# Tuning a minibinder against a protein adenylyltransferase

The binder covers a patch of a protein adenylyltransferase where a loop leads into a helix with exposed hydrophobic side chains, next to a strand bearing charged ones. Every structure and every effect on binding described here comes from computation rather than experiment.

Target sequence: MTRIINVKIPGEKIKEFCRRNHITRISLFGSALHGDFREDSDIDLLVEFDPDHIPGLIRLAGMEIELTELLGRKVDLRTPQDLSGYFRQEVMNEAQVQYAEG

Starting binder, 89 residues: GPPPKSPKEIAKEFHIEYMKARKKFMKEHGFKSEDEPLSPEELAEIFNFVEKRLKARGEDTSGLADNFMKDLSPDEAKKFKEALKELNQ

Structure prediction before any mutation:
């Protein structure tokens, strides 16, 4: 039986992670925002990077694994460029900011 | 058969295997801490080992070297590429 649960993101640990990895903004999107987040749901995170420090896929995969360990649940990291152009603006508008530089 | 793995899936598998191989390499070579820096030549050795394992599994590793070098300085990347070329001679 799968319960609906609230997503709780540890603010200080996320801030430290973002600073270390040159992330200028990290936001929740997807099921975590729409009240249908379940115990078996992945956490969908939208990340934006300092343009001078864009990671390759290998480093991005490492970040995803680290966040999974930090949050205790599988994380799916996406960048704005990974979003379908058709839905990108809607996703960006609805995303709930967890950390922003500055 | 099963659909081919995406570049993102291959990168994730590489990262996992690389971290295991890196830890073993550092232990076997007497490093005192996992925080110690590795030379571009040592990075190439570990990279080459993992890449060959993935290739042996039938995976498309094209682009992984370029991806890996994104986190290296231009000088480090040059040395890495030279070392990788020598390992494959």
């Amino acid at each position: 039986m799968t319960r609906i649960i609230n997503v709780k993101i540890p603010g200080e640990k996320i801030k430290e992670f973002c600073r270390r990895n040159h992330i200028t903004r990290i936001s929740l999107f997807g099921s975590a925002l729409h009240g249908d987040f379940r115990e078996d749901s992945d956490i969908d995170l939208l990340v934006e990077f300092d343009p001078d420090h864009i990671p390759g896929l290998i480093r991005l995969a490492g970040m995803e694994i680290e966040l999974t360990e930090l949050l205790g649940r599988k994380v799916d990291l996406r960048t704005p460029q990974d979003l379908s152009g058709y839905f990108r603006q809607e996703v960006m508008n609805e995303a709930q900011v967890q950390y922003a530089e500055g | 058969g099963p659909p081919p793995k995406s570049p993102k899936e291959i990168a994730k598998e590489f990262h996992i295997e690389y971290m295991k191989a890196r830890k073993k390499f550092m232990k076997e070579h007497g490093f005192k801490s996992e925080d110690e820096p590795l030379s571009p030549e040592e990075l190439a050795e570990i990279f080459n080992f993992v890449e060959k394992r993935l290739k042996a599994r039938g995976e498309d590793t094209s682009g992984l070297a370029d991806n890996f070098m994104k986190d290296l300085s231009p000088d480090e990347a040059k040395k890495f590429k030279e070392a990788l070329k020598e390992l494959n001679q």

On the target, loop residue G56 precedes the helical residues L57, I58, R59, A61, G62, E64 and I65, while the strand supplies D76, L77 and R78. The binder meets this surface with helix 1 (K8, A11, K12, F14, H15, I16) and helix 3 (L64, N67, F68, K70, D71).

All substitutions are in the binder. Each design is made from and compared with the working design, the best one so far.

## K12A/N67Q/E76Q

K12A/N67Q/E76Q lowers predicted affinity, so the starting binder remains the working design. Binder K12 packs against target A61 and I65 and forms a salt bridge with E64, binder N67 hydrogen-bonds to the target's L57 backbone, and binder E76 has no stable contact. The variant cannot be placed reliably. Losing lysine's reach and charge is a plausible cause, but the substitutions are not separated here.

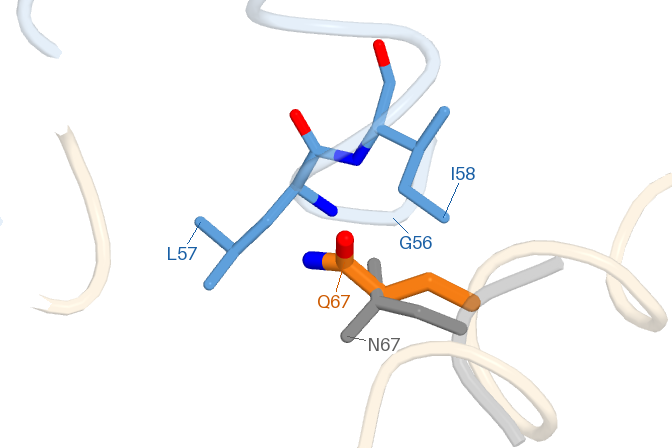
N67Q overlaid on the earlier pose, with the old side chain gray, the new one orange and target G56, L57 and I58 blue. In every panel, a dashed line is a polar contact in that particular model; the text counts only contacts that most of the models share.

## L64M/D71N

With L64M/D71N, predicted affinity is far lower, and the pair is dropped. Binder L64 normally rests on target I58, and binder D71 on target R59. Methionine is more flexible than leucine, and asparagine removes a negative charge beside an arginine. Either might matter, but no dependable pose shows which.

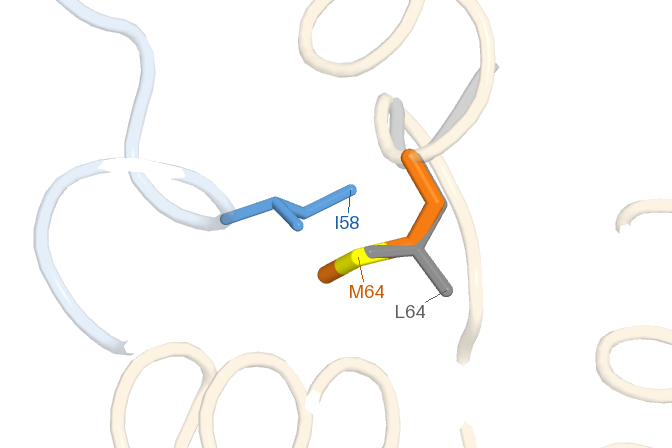
L64M overlaid on the earlier pose beside target I58.

## P7Y/A11Q/F68Y

P7Y/A11Q/F68Y gives much lower predicted affinity and is discarded. Binder P7 grazes target L57, while binder A11 and F68 both meet target I58, with A11 also against L57. All the replacements are larger, so crowding may explain why the model finds no convincing arrangement.

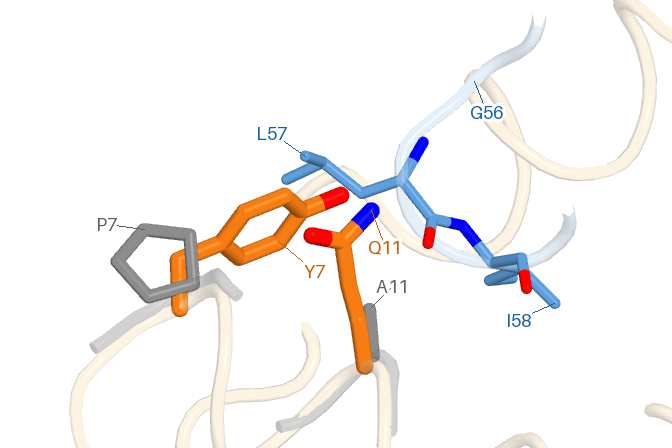
A11Q and P7Y overlaid on the earlier pose near target G56, L57 and I58.

## N67Q

N67Q alone yields higher predicted affinity and enters the working design. Glutamine keeps the hydrogen bond to the target's L57 backbone and the packing against L57 and I58, but gives up G56. Its extra methylene may position the amide more comfortably, though the contacts do not establish this. The result suggests that the earlier loss with K12A/N67Q/E76Q involves the other substitutions, more plausibly K12A.

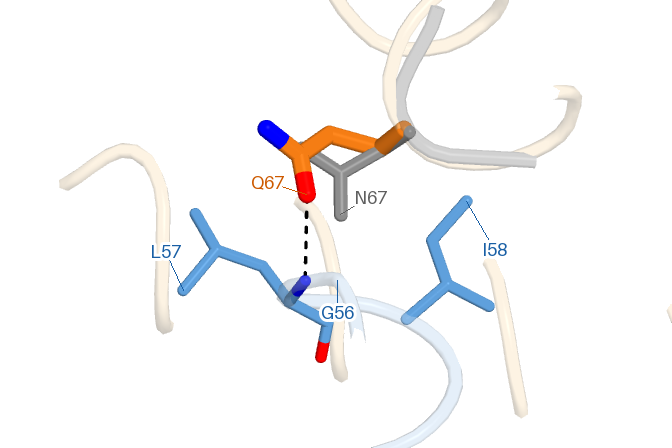
N67Q beside target G56, L57 and I58.

## K8R

K8R leaves predicted affinity about the same and is not kept. Like lysine, arginine forms salt bridges with target E64 and D76 and a hydrogen bond to the L77 backbone, and it adds a salt bridge to D82. It also remains near the like charge of target R78. An added ion pair may bring little when both partners must shed water to form it.

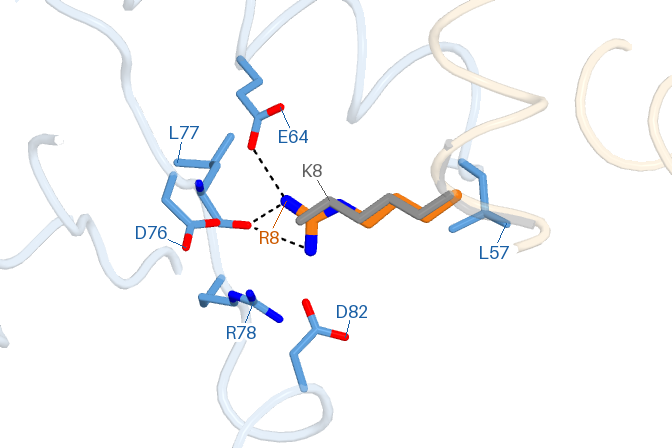
K8R among target E64, D76, L77, R78 and D82.

## Q67Y

Predicted affinity is far lower with Q67Y, so glutamine stays. Binder Q67 reaches the backbone of target L57 at the start of a helix, where backbone NH groups often need a partner. A rigid tyrosine ring probably cannot fit there and offer the same bond, although the variant's pose is uncertain.

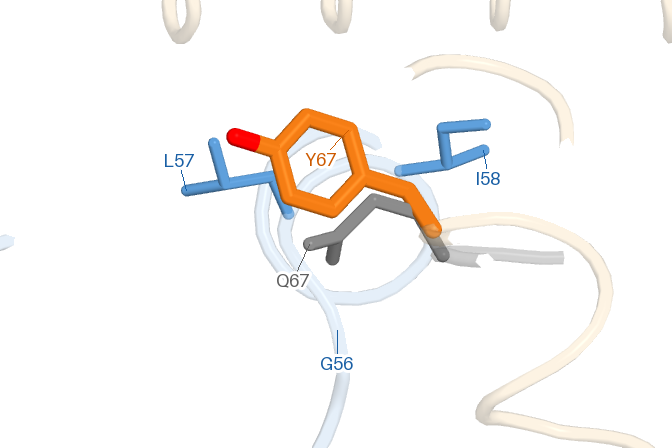
Q67Y near target G56, L57 and I58.

## D71W

D71W sharply lowers predicted affinity and is rejected. In the working design, binder D71 both packs against target R59 and forms a salt bridge with it. Tryptophan removes the charge and adds considerable bulk. Without a reliable pose, these possible costs cannot be told apart.

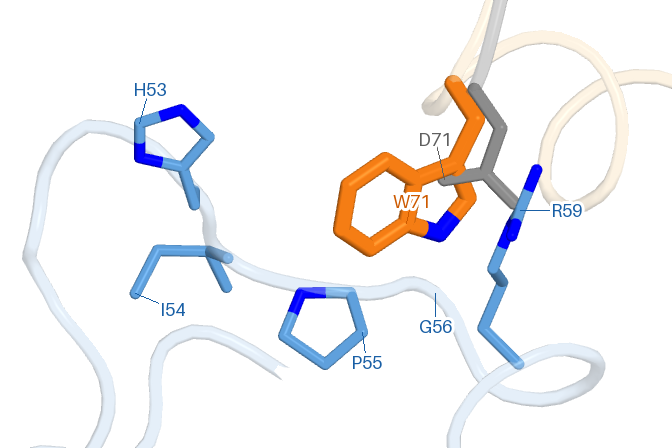
D71W near target H53, I54, P55, G56 and R59.

## P7T/L64I

After P7T/L64I, predicted affinity is essentially unchanged, and the working design stands. Threonine packs against target L57 more fully than proline, whereas isoleucine only brushes target I58. Elsewhere, binder D71 gains a hydrogen bond to the target's G56 backbone, and binder K8 loses its salt bridge with target E64. Gains and losses may cancel.

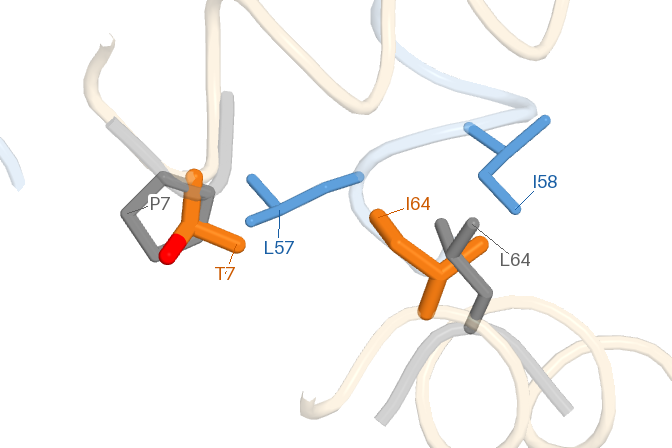
P7T and L64I beside target L57 and I58.

## F14L

F14L makes little difference to predicted affinity and is not adopted. Leucine covers target I58 as phenylalanine does, and binder D71 again gains a hydrogen bond to the target's G56 backbone. This hydrophobic contact apparently does not require an aromatic ring.

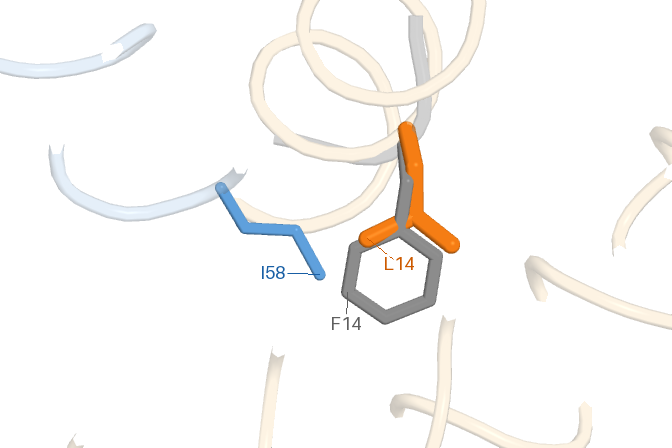
F14L beside target I58.

## Q67A/F68Y

Lower predicted affinity follows Q67A/F68Y, so neither is retained. Alanine still touches target I58 but loses both the packing and the backbone hydrogen bond at L57, while tyrosine preserves phenylalanine's contact with I58. New contacts from binder K70 to target P55 and from binder D71 to the target's G56 backbone do not compensate. The lost hydrogen bond is a likely cost, though the tyrosine hydroxyl could contribute.

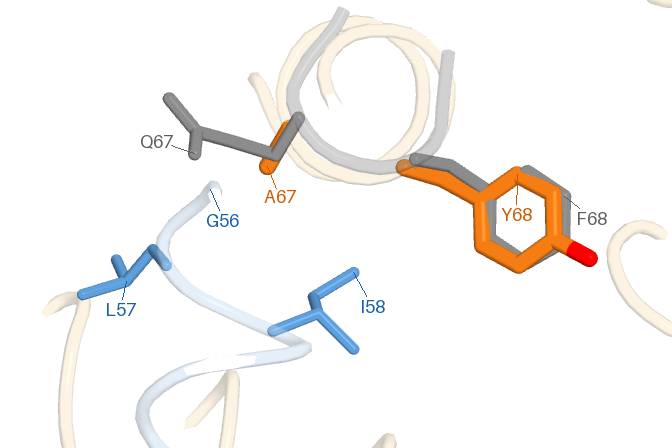
Q67A and F68Y near target G56, L57 and I58.

## K8Y/H15R

Predicted affinity holds roughly level with K8Y/H15R, which is not carried forward. Binder Y8 trades lysine's salt bridges and backbone bond for hydrogen bonds to target D76 and R78 and packing against R78 and D82. Position 15 leaves target G62 for L57, L60 and A61, and its arginine pairs with E64.

The binder shifts as well: its A11 leaves target L57 and I58, its K12 trades target A61 for D76, and its F14 reaches target L57. Quite different contacts can thus give similar predictions.

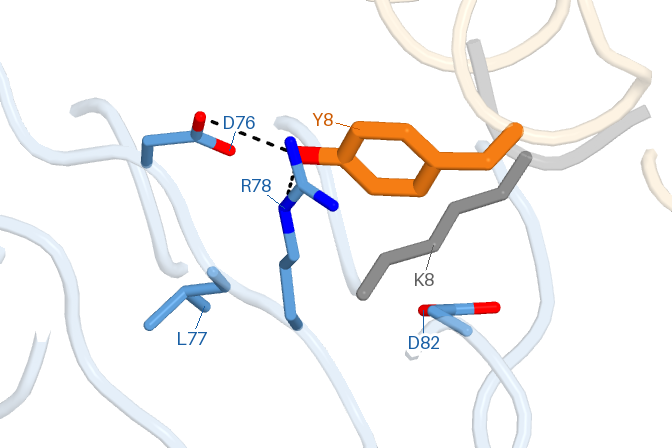
K8Y near target D76, L77, R78 and D82, with the old binder overlaid on the new pose.

## Q67F/F68Y/D71N

Q67F/F68Y/D71N has far lower predicted affinity and is set aside. The phenylalanine side chain cannot reproduce glutamine's hydrogen bond to target L57, tyrosine adds a hydroxyl near target I58, and asparagine cannot form a salt bridge with target R59. No trustworthy pose emerges, but the result agrees with Q67Y in suggesting that rings fit poorly at position 67.

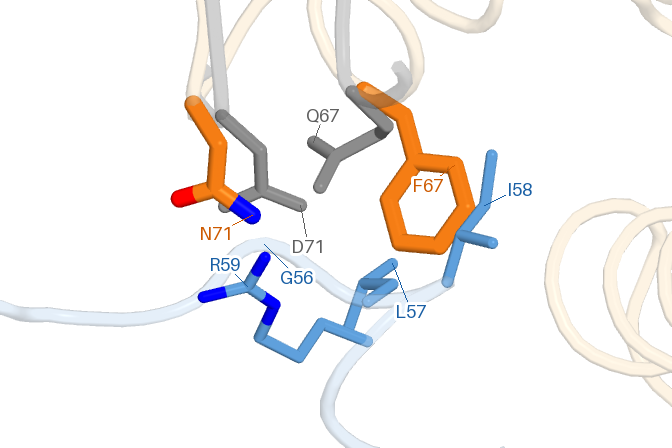
Q67F and D71N overlaid on the earlier pose near target G56, L57, I58 and R59.

## F14M/Q67E/K70F

F14M/Q67E/K70F produces no clear change in predicted affinity, and the working design is kept. Methionine maintains contact with target I58, and glutamate preserves glutamine's packing and backbone hydrogen bond. Binder F70 extends beyond target G56 to I54 and P55. Binder D71 gains a bond to the target's G56 backbone, but binder K12 loses its salt bridge with target E64, perhaps offsetting the additions.

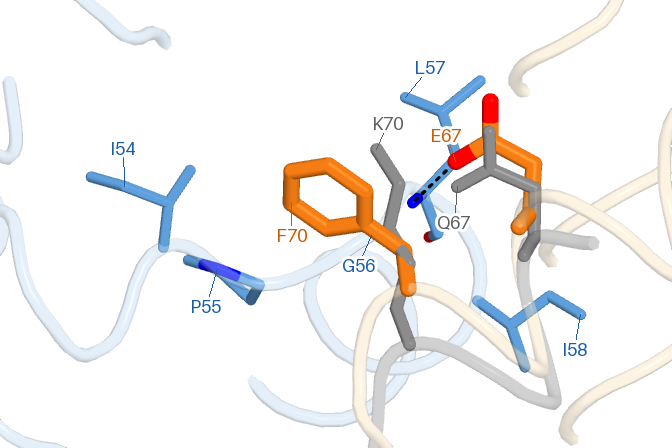
Q67E and K70F beside target I54, P55, G56, L57 and I58.

## E17D/F49K/E86K

Predicted affinity is higher with E17D/F49K/E86K, which becomes the working design. These positions, in binder helices 1, 2 and 4, make no lasting target contact before or after, so contacts do not explain the gain. A more positive net charge or an effect on the binder's fold is possible, and no single substitution can be credited.

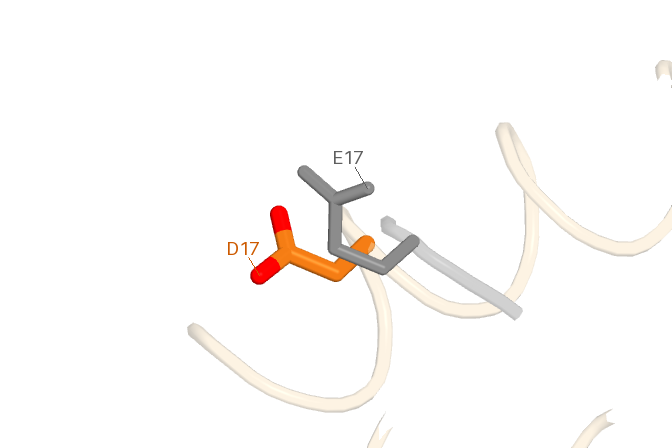
E17D, with no target residue close enough to be drawn.

## G63F/Q67D

G63F/Q67D brings higher predicted affinity, and both substitutions join the working design. Binder D67 hydrogen-bonds to the backbone of target I58 as well as L57, and packs against both and G56. A short, negatively charged side chain is well suited to capping the start of a helix, which may explain the gain.

However, binder F63 lightly touches target L57 where glycine had no stable contact, so the credit may be shared. The improvement comes despite binder K70 and D71 losing their packing against target G56 and R59, respectively.

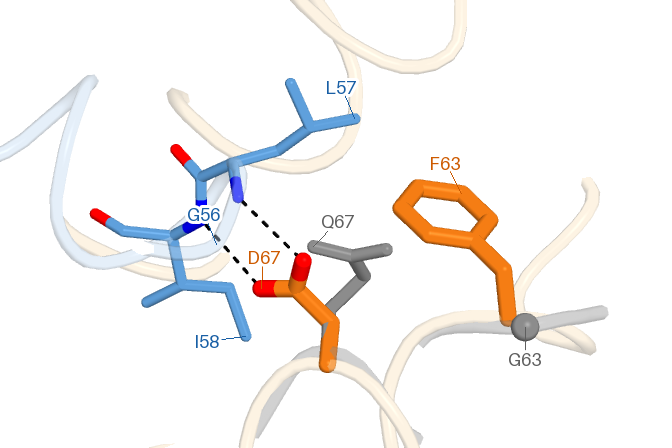
Q67D and G63F beside target G56, L57 and I58.

## A11D/K12M

A11D/K12M lowers predicted affinity greatly and is dropped. Aspartate puts a charge where alanine meets the nonpolar target L57 and I58. Methionine might mimic lysine's packing against target A61 and I65, but cannot replace its salt bridge with E64. Both explanations are tentative because the variant has no well-defined pose.

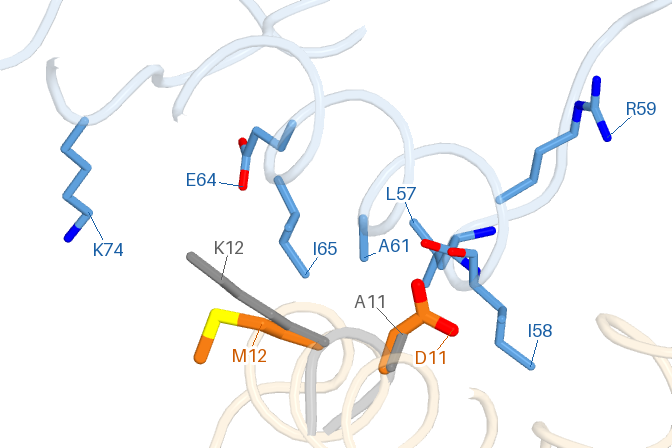
K12M and A11D overlaid on the earlier pose near target L57, I58, A61, E64 and I65.

## K70R

With K70R, predicted affinity stays about level, so lysine remains. Whereas lysine only skims target G56, arginine packs against it and hydrogen-bonds to the I54 backbone. These contacts at the rim may only just repay the cost of ordering a long side chain.

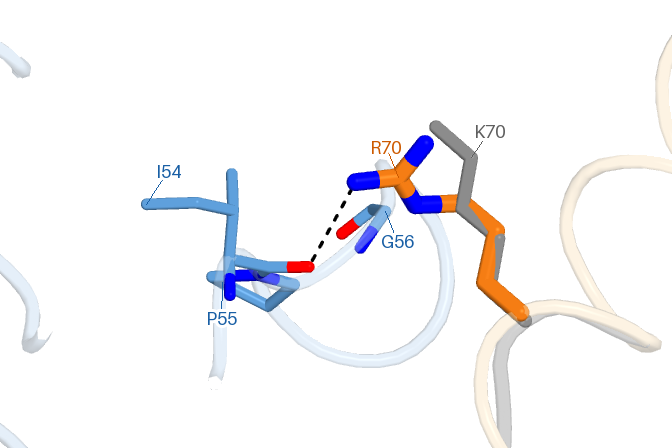
K70R beside target I54, P55 and G56.

## A11M

A11M results in much lower predicted affinity and is rejected. Methionine still contacts target L57 and I58, and binder K70 and D71 regain their packing, but binder K12 loses contact with target A61. The larger side chain may wedge helix 1 away from the target. A tight space would also fit the losses in the designs containing A11Q and A11D.

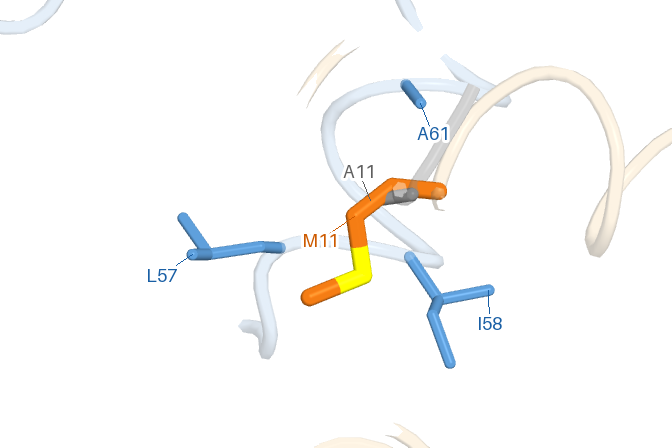
A11M beside target L57, I58 and A61.

## P7V/F14I

Predicted affinity is far lower for P7V/F14I, leaving the working design in place. Valine grazes target L57 as proline does, and isoleucine still meets target I58. Binder L64, however, loses its packing against I58, while binder K70 gains contact with target P55. Since leucine and methionine are tolerated at position 14, isoleucine's branching near the backbone may disturb the packing, but P7V cannot be excluded.

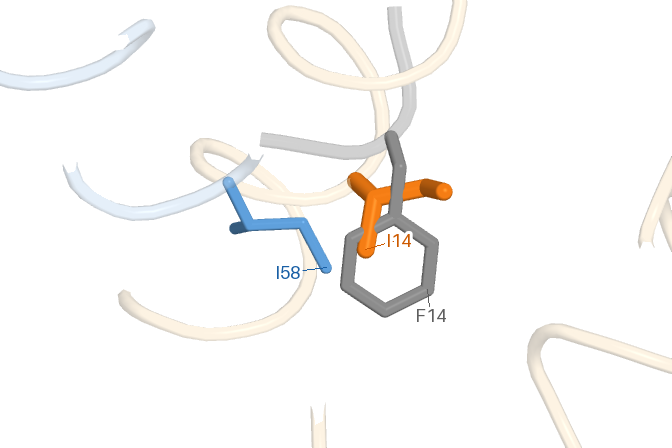
F14I beside target I58.

## The resulting binder

The best design carries E17D/F49K/G63F/N67D/E86K relative to the start. Its predicted affinity is far higher, and its interface is modelled with confidence.

Final sequence: GPPPKSPKEIAKEFHIDYMKARKKFMKEHGFKSEDEPLSPEELAEIFNKVEKRLKARGEDTSFLADDFMKDLSPDEAKKFKEALKKLNQ

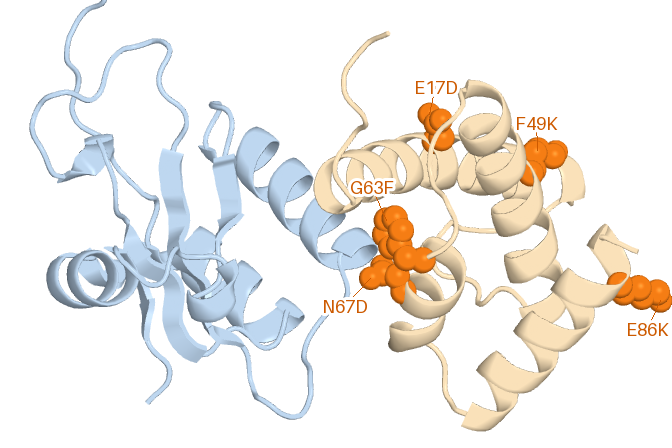
The whole final complex, with the target pale blue, the binder pale orange and side chains that differ from the start as orange spheres.

## What this target wants from a binder

The predictions favor a close hydrophobic fit around target I58, supplied by binder A11, F14, L64 and F68. Position 11 does best as alanine, with larger or charged residues best avoided. Position 14 accepts leucine and, in combination, methionine. Every design containing F68Y has lower predicted affinity, although that substitution is never tested alone.

At binder position 67, the predictions favor a nonaromatic hydrogen-bond acceptor facing the start of the target helix. Glutamine improves on asparagine, and aspartate accompanied by F63 does better still. Designs with alanine or an aromatic ring here fare worse.

On the charged side, the favored design keeps binder K8 against target E64 and D76, and binder K12 against target E64, with binder H15 and I16 covering target G62 and I65. Designs replacing binder K12 or D71 all lose predicted affinity, though most also carry other substitutions. Extra contacts from binder positions 8 and 70 bring no clear predicted benefit, whereas D17, K49 and K86 are favored as a group despite making no stable contact with the target.